# Mutating a two-helix minibinder against A-type ATP synthase subunit F

Target, A-type ATP synthase subunit F from Candidatus Bathyarchaeota: MAKIAVVADEDVATFFRASGVKMSYGVKTAKEAEDLVWKIAENKDVVILIVTEKIADEIKSTIDEISKRIYPTILVIPGKEGPIPGRVSPLLALVKRTVGVEIKI

Starting binder, 73 residues: MSEKEKKELLKKLVKRYKENRPALEDLRYNQWKYLKENKDSPLYELGKKIFKAIQEALDEIKEIIEKLEKALQ

In silico complex, binder last:
Amino acid sequence: MAKIAVVADEDVATFFRASGVKMSYGVKTAKEAEDLVWKIAENKDVVILIVTEKIADEIKSTIDEISKRIYPTILVIPGKEGPIPGRVSPLLALVKRTVGVEIKI
Amino acid sequence: MSEKEKKELLKKLVKRYKENRPALEDLRYNQWKYLKENKDSPLYELGKKIFKAIQEALDEIKEIIEKLEKALQ
């Protein structure tokens, strides 16, 4: 059974947990986020990892490294701060890296 | 990487993204249900923002699948 994990601030994690995502983790520091994301990346049951934008920026090198894998799919979403202008979609970045050309939506 | 190897990896990505869609659709349904039933929650406004973000991710996945399938023919 495919599973979703979430790494976010506690309010976001609480909402995901309340809406049925058991693997929803609230973090307070970049180190907590990084350690947890690596652990989740090794979990074969997790097919989608959701991370909020501010956290993804704080641990960008880790997100970039895991994004090279086919599993899990990393979704970066806005947090309380709202969308960060100019952010590149990790999904499109992976496709571009894989095929060597940019695919626009 | 050879052209054949690129095509094979692309096929794996399309299959993976297609498999991800049902999980995200279920998530979106559960988020909608929570929001409908909990309008007085202190998380209600944040939840609406997240719900919109998940729909936007689903839309992007659908567009990527379509473009990749056209490229694979």

The site was largely hydrophobic. Binder helix 1 ran from target T98 and V99, past the I70 loop and the strand residues I48 and I4, to F15. Helix 2 returned from target D11 and V12 over I77 and L75 to L91 and I105. Every structure and effect on binding described here was computed, so each is a plausible guess rather than a measurement. All mutations were in the binder.

## Round 1: Y34F+A53D

In silico, Y34F+A53D left affinity about the same, and the starting design remained the incumbent. F34 lay against target F15 and A18 as the tyrosine had, suggesting that the hydroxyl was dispensable. D53 stayed on target I77 and P78 and added a hydrogen bond to the G79 backbone, with no net benefit for the pair.

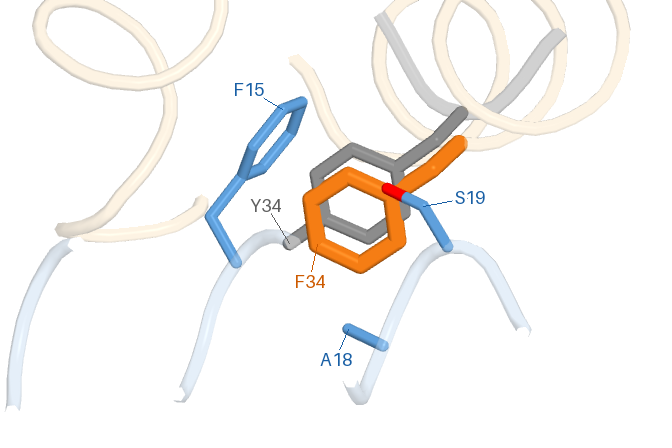
Y34F beside target F15, A18 and S19, with the old side chain gray, the new one orange and target residues blue. Throughout, dashed lines are the polar contacts of just the one model drawn; the text follows the consensus of the predictions, so the two can differ.

## Round 2: Y17R+L46K

The predicted outcome of Y17R+L46K was a less stable complex, so both were dropped. R17 exchanged packing against target L91 for a hydrogen bond to T73. K46 formed a salt bridge with target D11 but left V12 and K80. The new polar bonds probably did not repay the lost nonpolar contact.

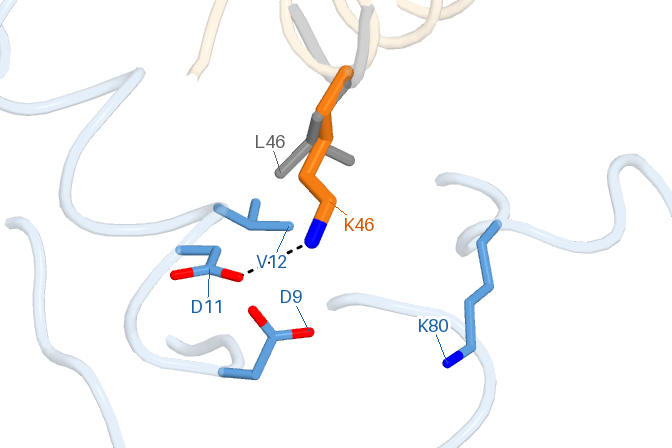
L46K beside target D11, V12 and K80.

## Round 3: L13D+L27F+L46M+E60S

With L13D+L27F+L46M+E60S, the binder was expected to bind far less readily and was discarded. It could not be placed reliably, leaving only the old contacts as clues. L13 had sat among target I70, L94 and T98, an unlikely home for a charge, and a ring at 27 may have crowded target I4 and F16.

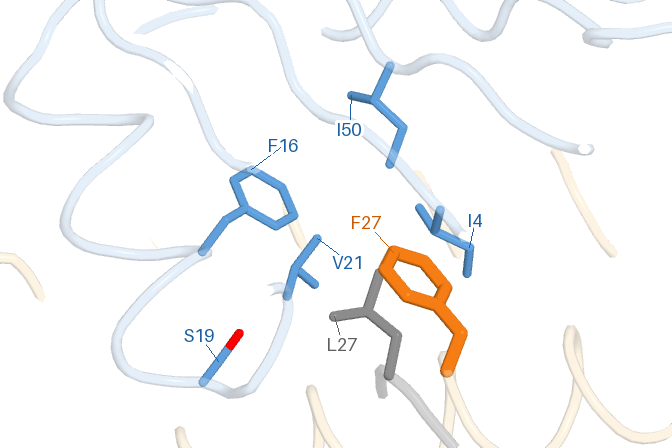
L27F near target I4, F16 and V21.

## Round 4: L13F+G47Y

In silico, L13F+G47Y lowered affinity sharply and was rejected. F13 kept target L94 and reached L91, but left I70 and T98. Where glycine had only grazed target F15, Y47 pressed against it and bonded to the D11 backbone. Binder L10 and Y17 lost their packing, so the added bulk may have unsettled helix 1.

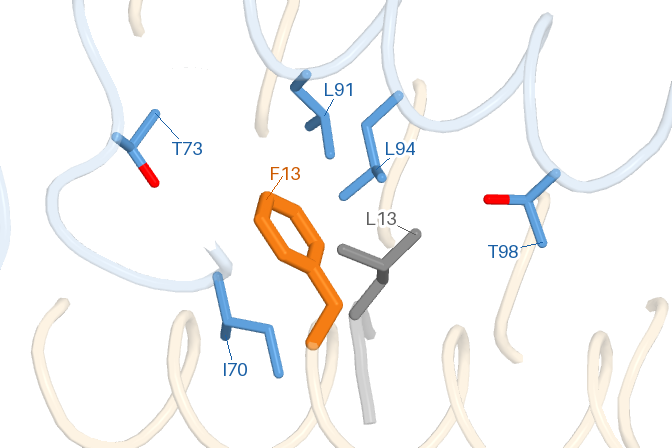
L13F among target I70, L91, L94 and T98.

## Round 5: L10M+N20Q+L46I+I50V

L10M+N20Q+L46I+I50V left the modelled complex about as stable, and the incumbent stayed. M10 still met target V99, Q20 kept the hydrogen bond to target T73, and V50 still covered target V12, F15 and F16. I46 gave up only target D11. These conservative swaps apparently preserved the chemistry that mattered.

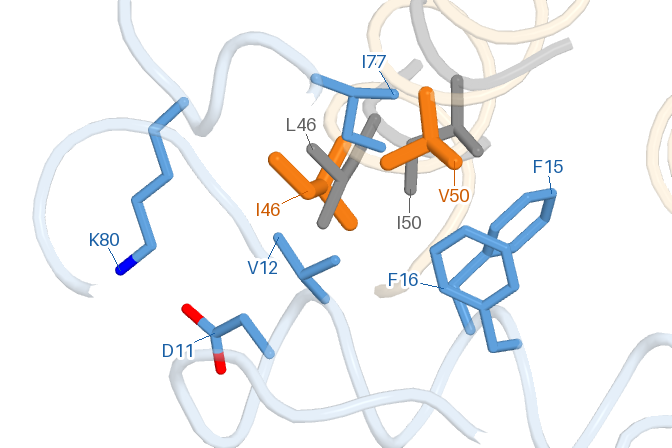
I50V and L46I facing target V12, F15, F16 and K80.

## Round 6: N20T+L43V

Carrying N20T+L43V, the binder was predicted to bind much as before, and neither mutation was kept. T20 remained on target I48 without the hydrogen bond to T73, while the shorter V43 held target D11 and F15 but lost T14. Neither missing contact seemed essential.

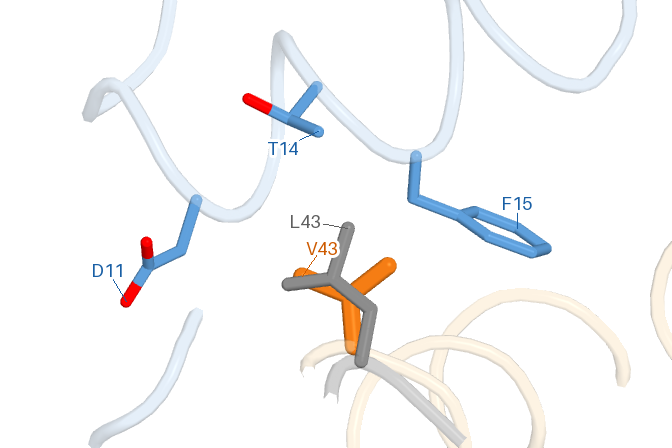
L43V beside target D11, T14 and F15.

## Round 7: Y34R+L68Q

Y34R+L68Q greatly reduced computed affinity and was dropped. No dependable bound arrangement emerged. Y34 had covered target F15 and A18, and L68 had met target V95 and I103. Polar replacements plausibly weakened hydrophobic patches at opposite ends of the site, though their effects could not be separated.

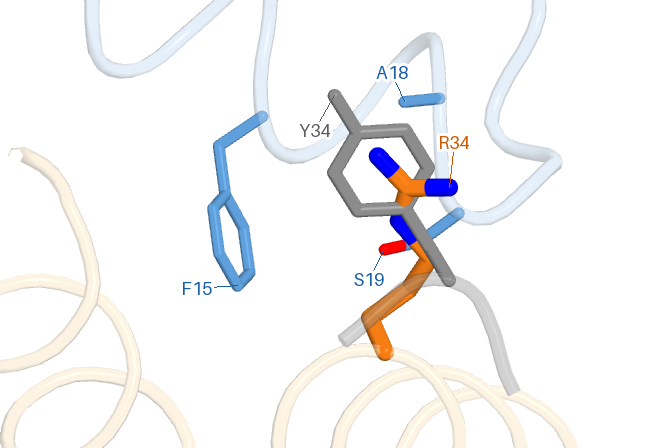
Y34R near target F15, A18 and S19.

## Round 8: L10K+L27K

The predicted outcome of L10K+L27K was a strongly destabilized complex, and the incumbent stood. The variant's position on the target was uncertain. L10 had rested on target V99, and L27 on target I4 and F16. Burying lysine against such residues would strip water from its charge without offering a partner.

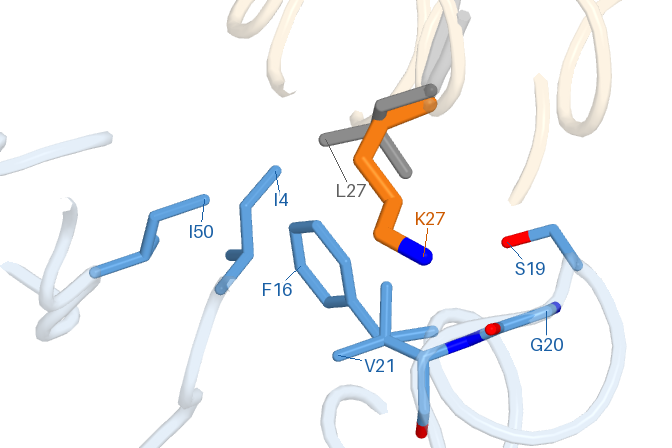
L27K, with the variant overlaid on the incumbent's pose, near target I4, F16 and V21.

## Round 9: R16W+Q31N+A57Y+E60N

With R16W+Q31N+A57Y+E60N, the binder was expected to bind less readily and was set aside. W16 gave up arginine's hydrogen bonds to the backbone of target V47 and I70, moving to T73 and T98. N31 bonded to target S19 and Y57 to target T98, while N60 lost the bond to target S89. The whole binder shifted, perhaps to accommodate the large rings.

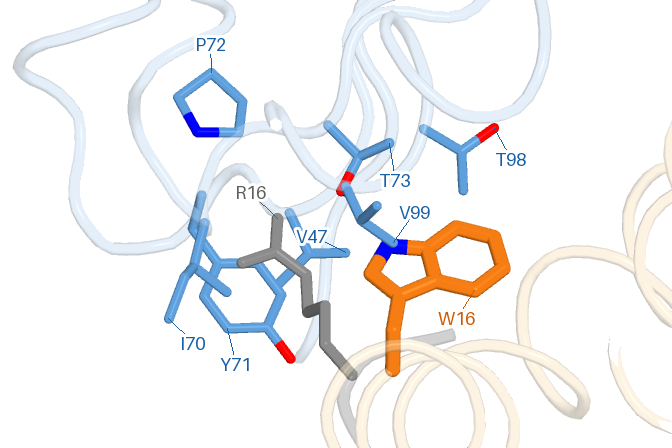
R16W amid target V47, I70, T73 and T98.

## Round 10: L46V+K67I

In silico, L46V+K67I hardly altered affinity and was not adopted. V46 retained target V12 and K80. I67 lost lysine's packing on target I103 and I105 and its bond to the K104 backbone. New contacts from binder K49 to target K80, and binder I50 to target I77, may have compensated.

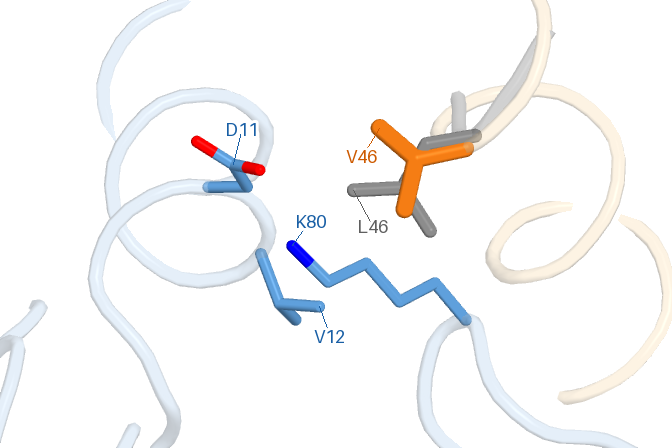
L46V beside target D11, V12 and K80.

## Round 11: R16A+A57G

R16A+A57G destabilized the modelled complex and was rejected. A16 touched only target Y71, losing the backbone bonds and the rest of arginine's packing, and G57 no longer reached target L75. Trimming both side chains probably left too little contact, and glycine can also loosen a helix.

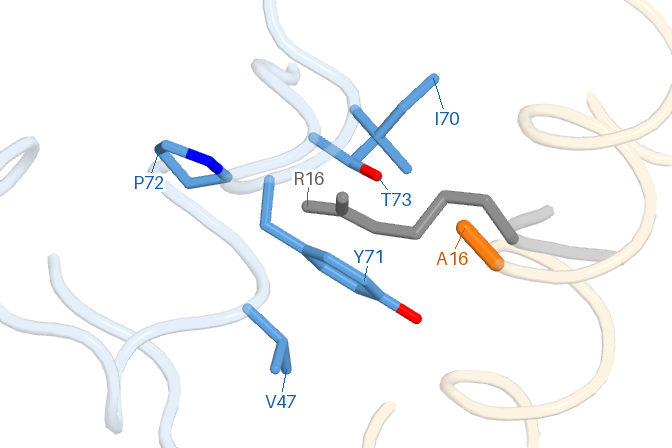
R16A near target V47, I70, Y71 and P72.

## Round 12: R16L+A53G

With R16L+A53G, the binder was predicted to bind more readily and became the incumbent. L16 lay against target I70 and Y71 without arginine's hydrogen bonds, suggesting that nonpolar cover was enough for this loop. G53 only brushed target I77 and P78, but binder I50 now reached target I77 and binder K49 bonded to the target K80 backbone. Removing the methyl may have let helix 2 settle closer, although neither mutation was tested alone.

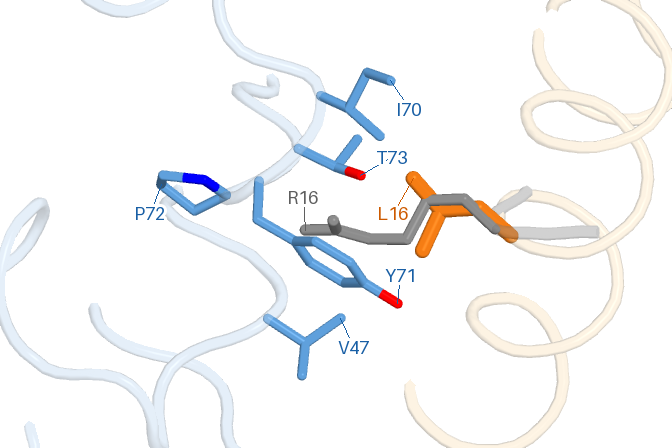
R16L near target V47, I70, Y71 and P72.

## Round 13: K6R+A23L+A57S+K67F

In silico, K6R+A23L+A57S+K67F raised affinity, and all four joined the incumbent. L23 made firm contact with target I48, which alanine had merely skimmed, and S57 did likewise with target L75. F67 gave up the backbone bond to target K104 but spanned V99 and I103, while R6 eased away from target V99. Fuller hydrophobic cover was a likely reason, with no single mutation clearly responsible.

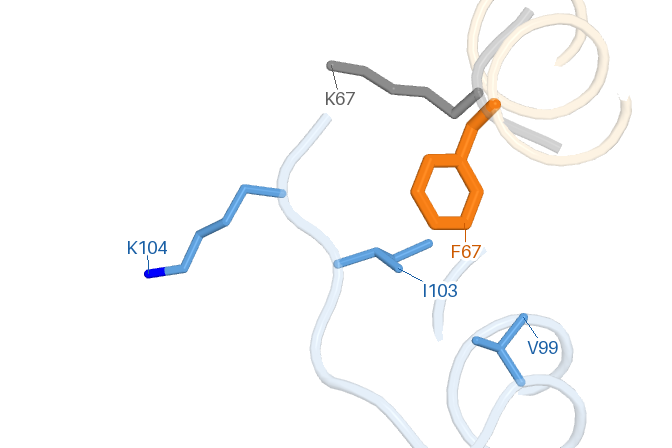
K67F beside target V99, I103 and K104.

## Round 14: N20K+L46F+I50M+L68M

The computed outcome of N20K+L46F+I50M+L68M was a much less stable complex, so the set was dropped. The contacts did not readily explain this: K20 still bonded to target T73, F46 and M50 kept their predecessors' partners, and M68 met target V95. A partly buried charge at 20 or crowding around target V12 was possible.

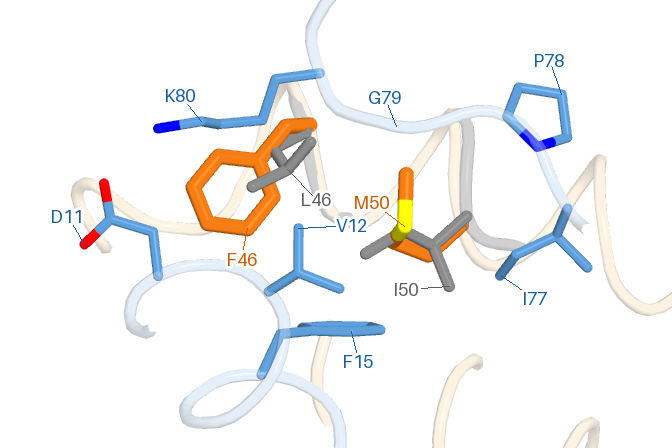
I50M and L46F facing target V12, F15, G79 and K80.

## Round 15: N20S+I64V

Given N20S+I64V, the binder was expected to bind about as before, and the incumbent stayed. S20 preserved both the packing on target I48 and the bond to T73. V64 kept target L91 but fell short of V95 and I105, a loss perhaps offset when binder Y17 picked up target V95.

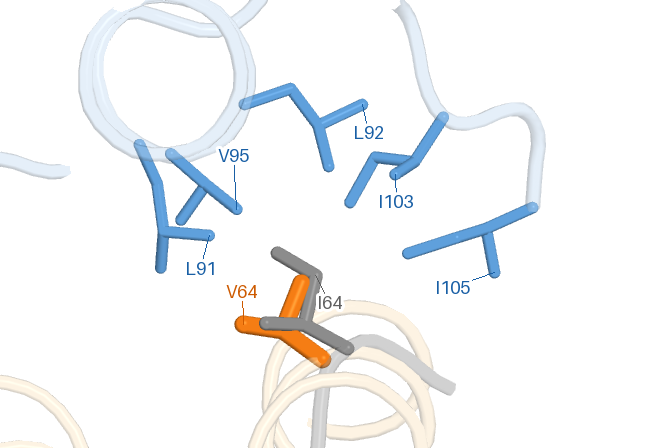
I64V among target L91, V95 and I105.

## Round 16: L9V+L16I

L9V+L16I made no appreciable difference to predicted affinity and was not kept. V9 still rested on target T98, and I16 on target I70 and Y71. Both positions appeared to accept a differently branched aliphatic side chain.

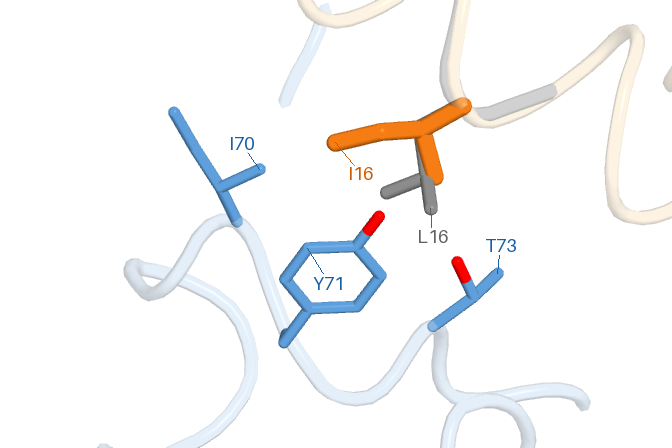
L16I beside target I70, Y71 and T73.

## Round 17: R6K+L16F+L23A+L43D

R6K+L16F+L23A+L43D destabilized the modelled complex and was rejected. K6 reached target V101 and F16 added target V47, but A23 withdrew from target I48. D43 lost nearly all of leucine's contact with target D11, T14 and F15, possibly repelled by D11. The lost packing seemed to outweigh the additions.

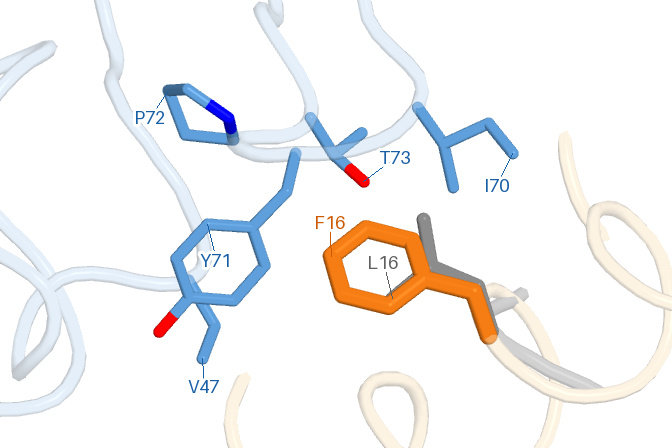
L16F near target V47, I70 and Y71.

## Round 18: L9I+L43I

With L9I+L43I, the binder was predicted to bind about as readily, leaving the incumbent in place. I9 kept target T98 and added I70, while I43 matched leucine's contacts with target D11, T14 and F15. Unchanged size and hydrophobicity probably accounted for the tolerance.

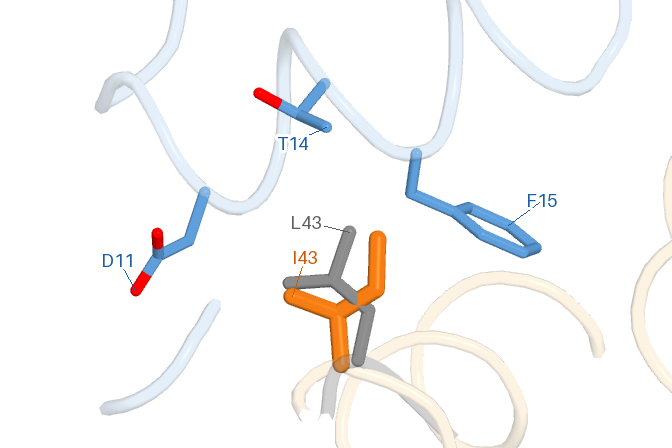
L43I beside target D11, T14 and F15.

## Round 19: L43I+E66K

In silico, L43I+E66K left affinity essentially unaltered and was not adopted. I43 held target T14 and F15, this time without D11. Neither glutamate nor lysine at 66 touched the target consistently, which was presumably why reversing the charge mattered little.

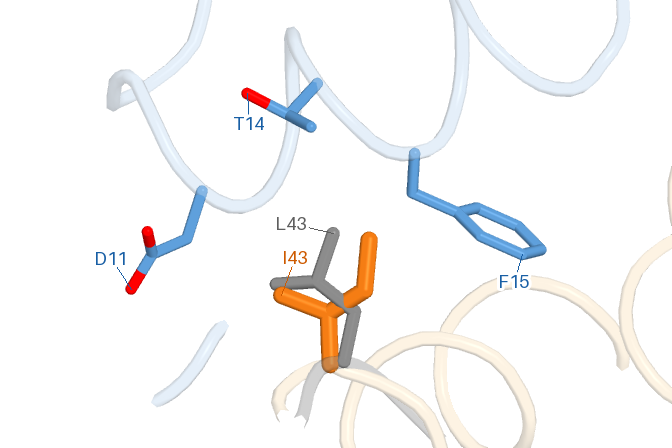
L43I with target D11, T14 and F15 around it.

## The best design and what the target favored

The best design came from round 13 and carried K6R+R16L+A23L+A53G+A57S+K67F. Its predicted binding was far better than that of the starting binder.

Final sequence: MSEKERKELLKKLVKLYKENRPLLEDLRYNQWKYLKENKDSPLYELGKKIFKGIQESLDEIKEIIEFLEKALQ

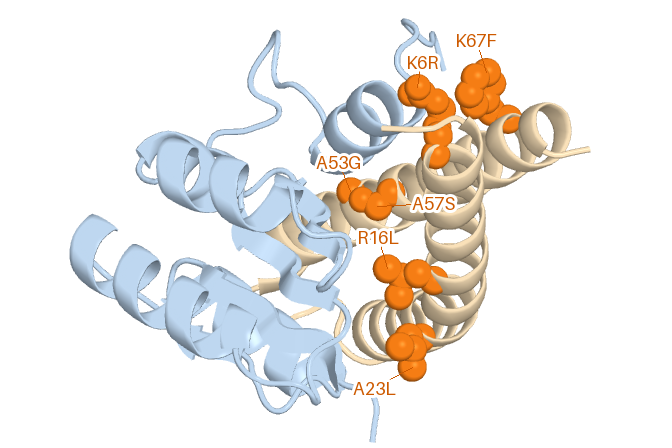
The final complex, with the target pale blue, the binder pale orange and side chains that differ from the start as orange spheres.

The predictions favored a continuous hydrophobic face made mostly of medium-sized side chains. At its center, binder L23, L24, L27, I50 and I54 covered target I4, V12, F15, F16, I48, L75 and I77. At one end, a ring at 34 and aliphatic residues at 43 and 46 suited the target helix bearing F15. Toward the other, binder L10, L13, Y17, I61, I64 and F67 surrounded the target helix from L91 to V99, and leucine or isoleucine at 16 covered target I70 and Y71.

Small residues at 53 and 57 belonged to the favored combinations, and position 20 accepted several neutral polar side chains. Binder K49 and E60 supplied hydrogen bonds to target loops, but extra polar bonds did not reliably improve predicted binding.

The predictions argued against charged or polar replacements at 10, 13, 17, 27, 34, 43, 46 and 68, and against new rings at 13, 16, 27, 46, 47 and 57. Each of these came with other mutations, so the broad preference is firmer than any single assignment: cover the nonpolar surface closely without crowding it or burying a charge.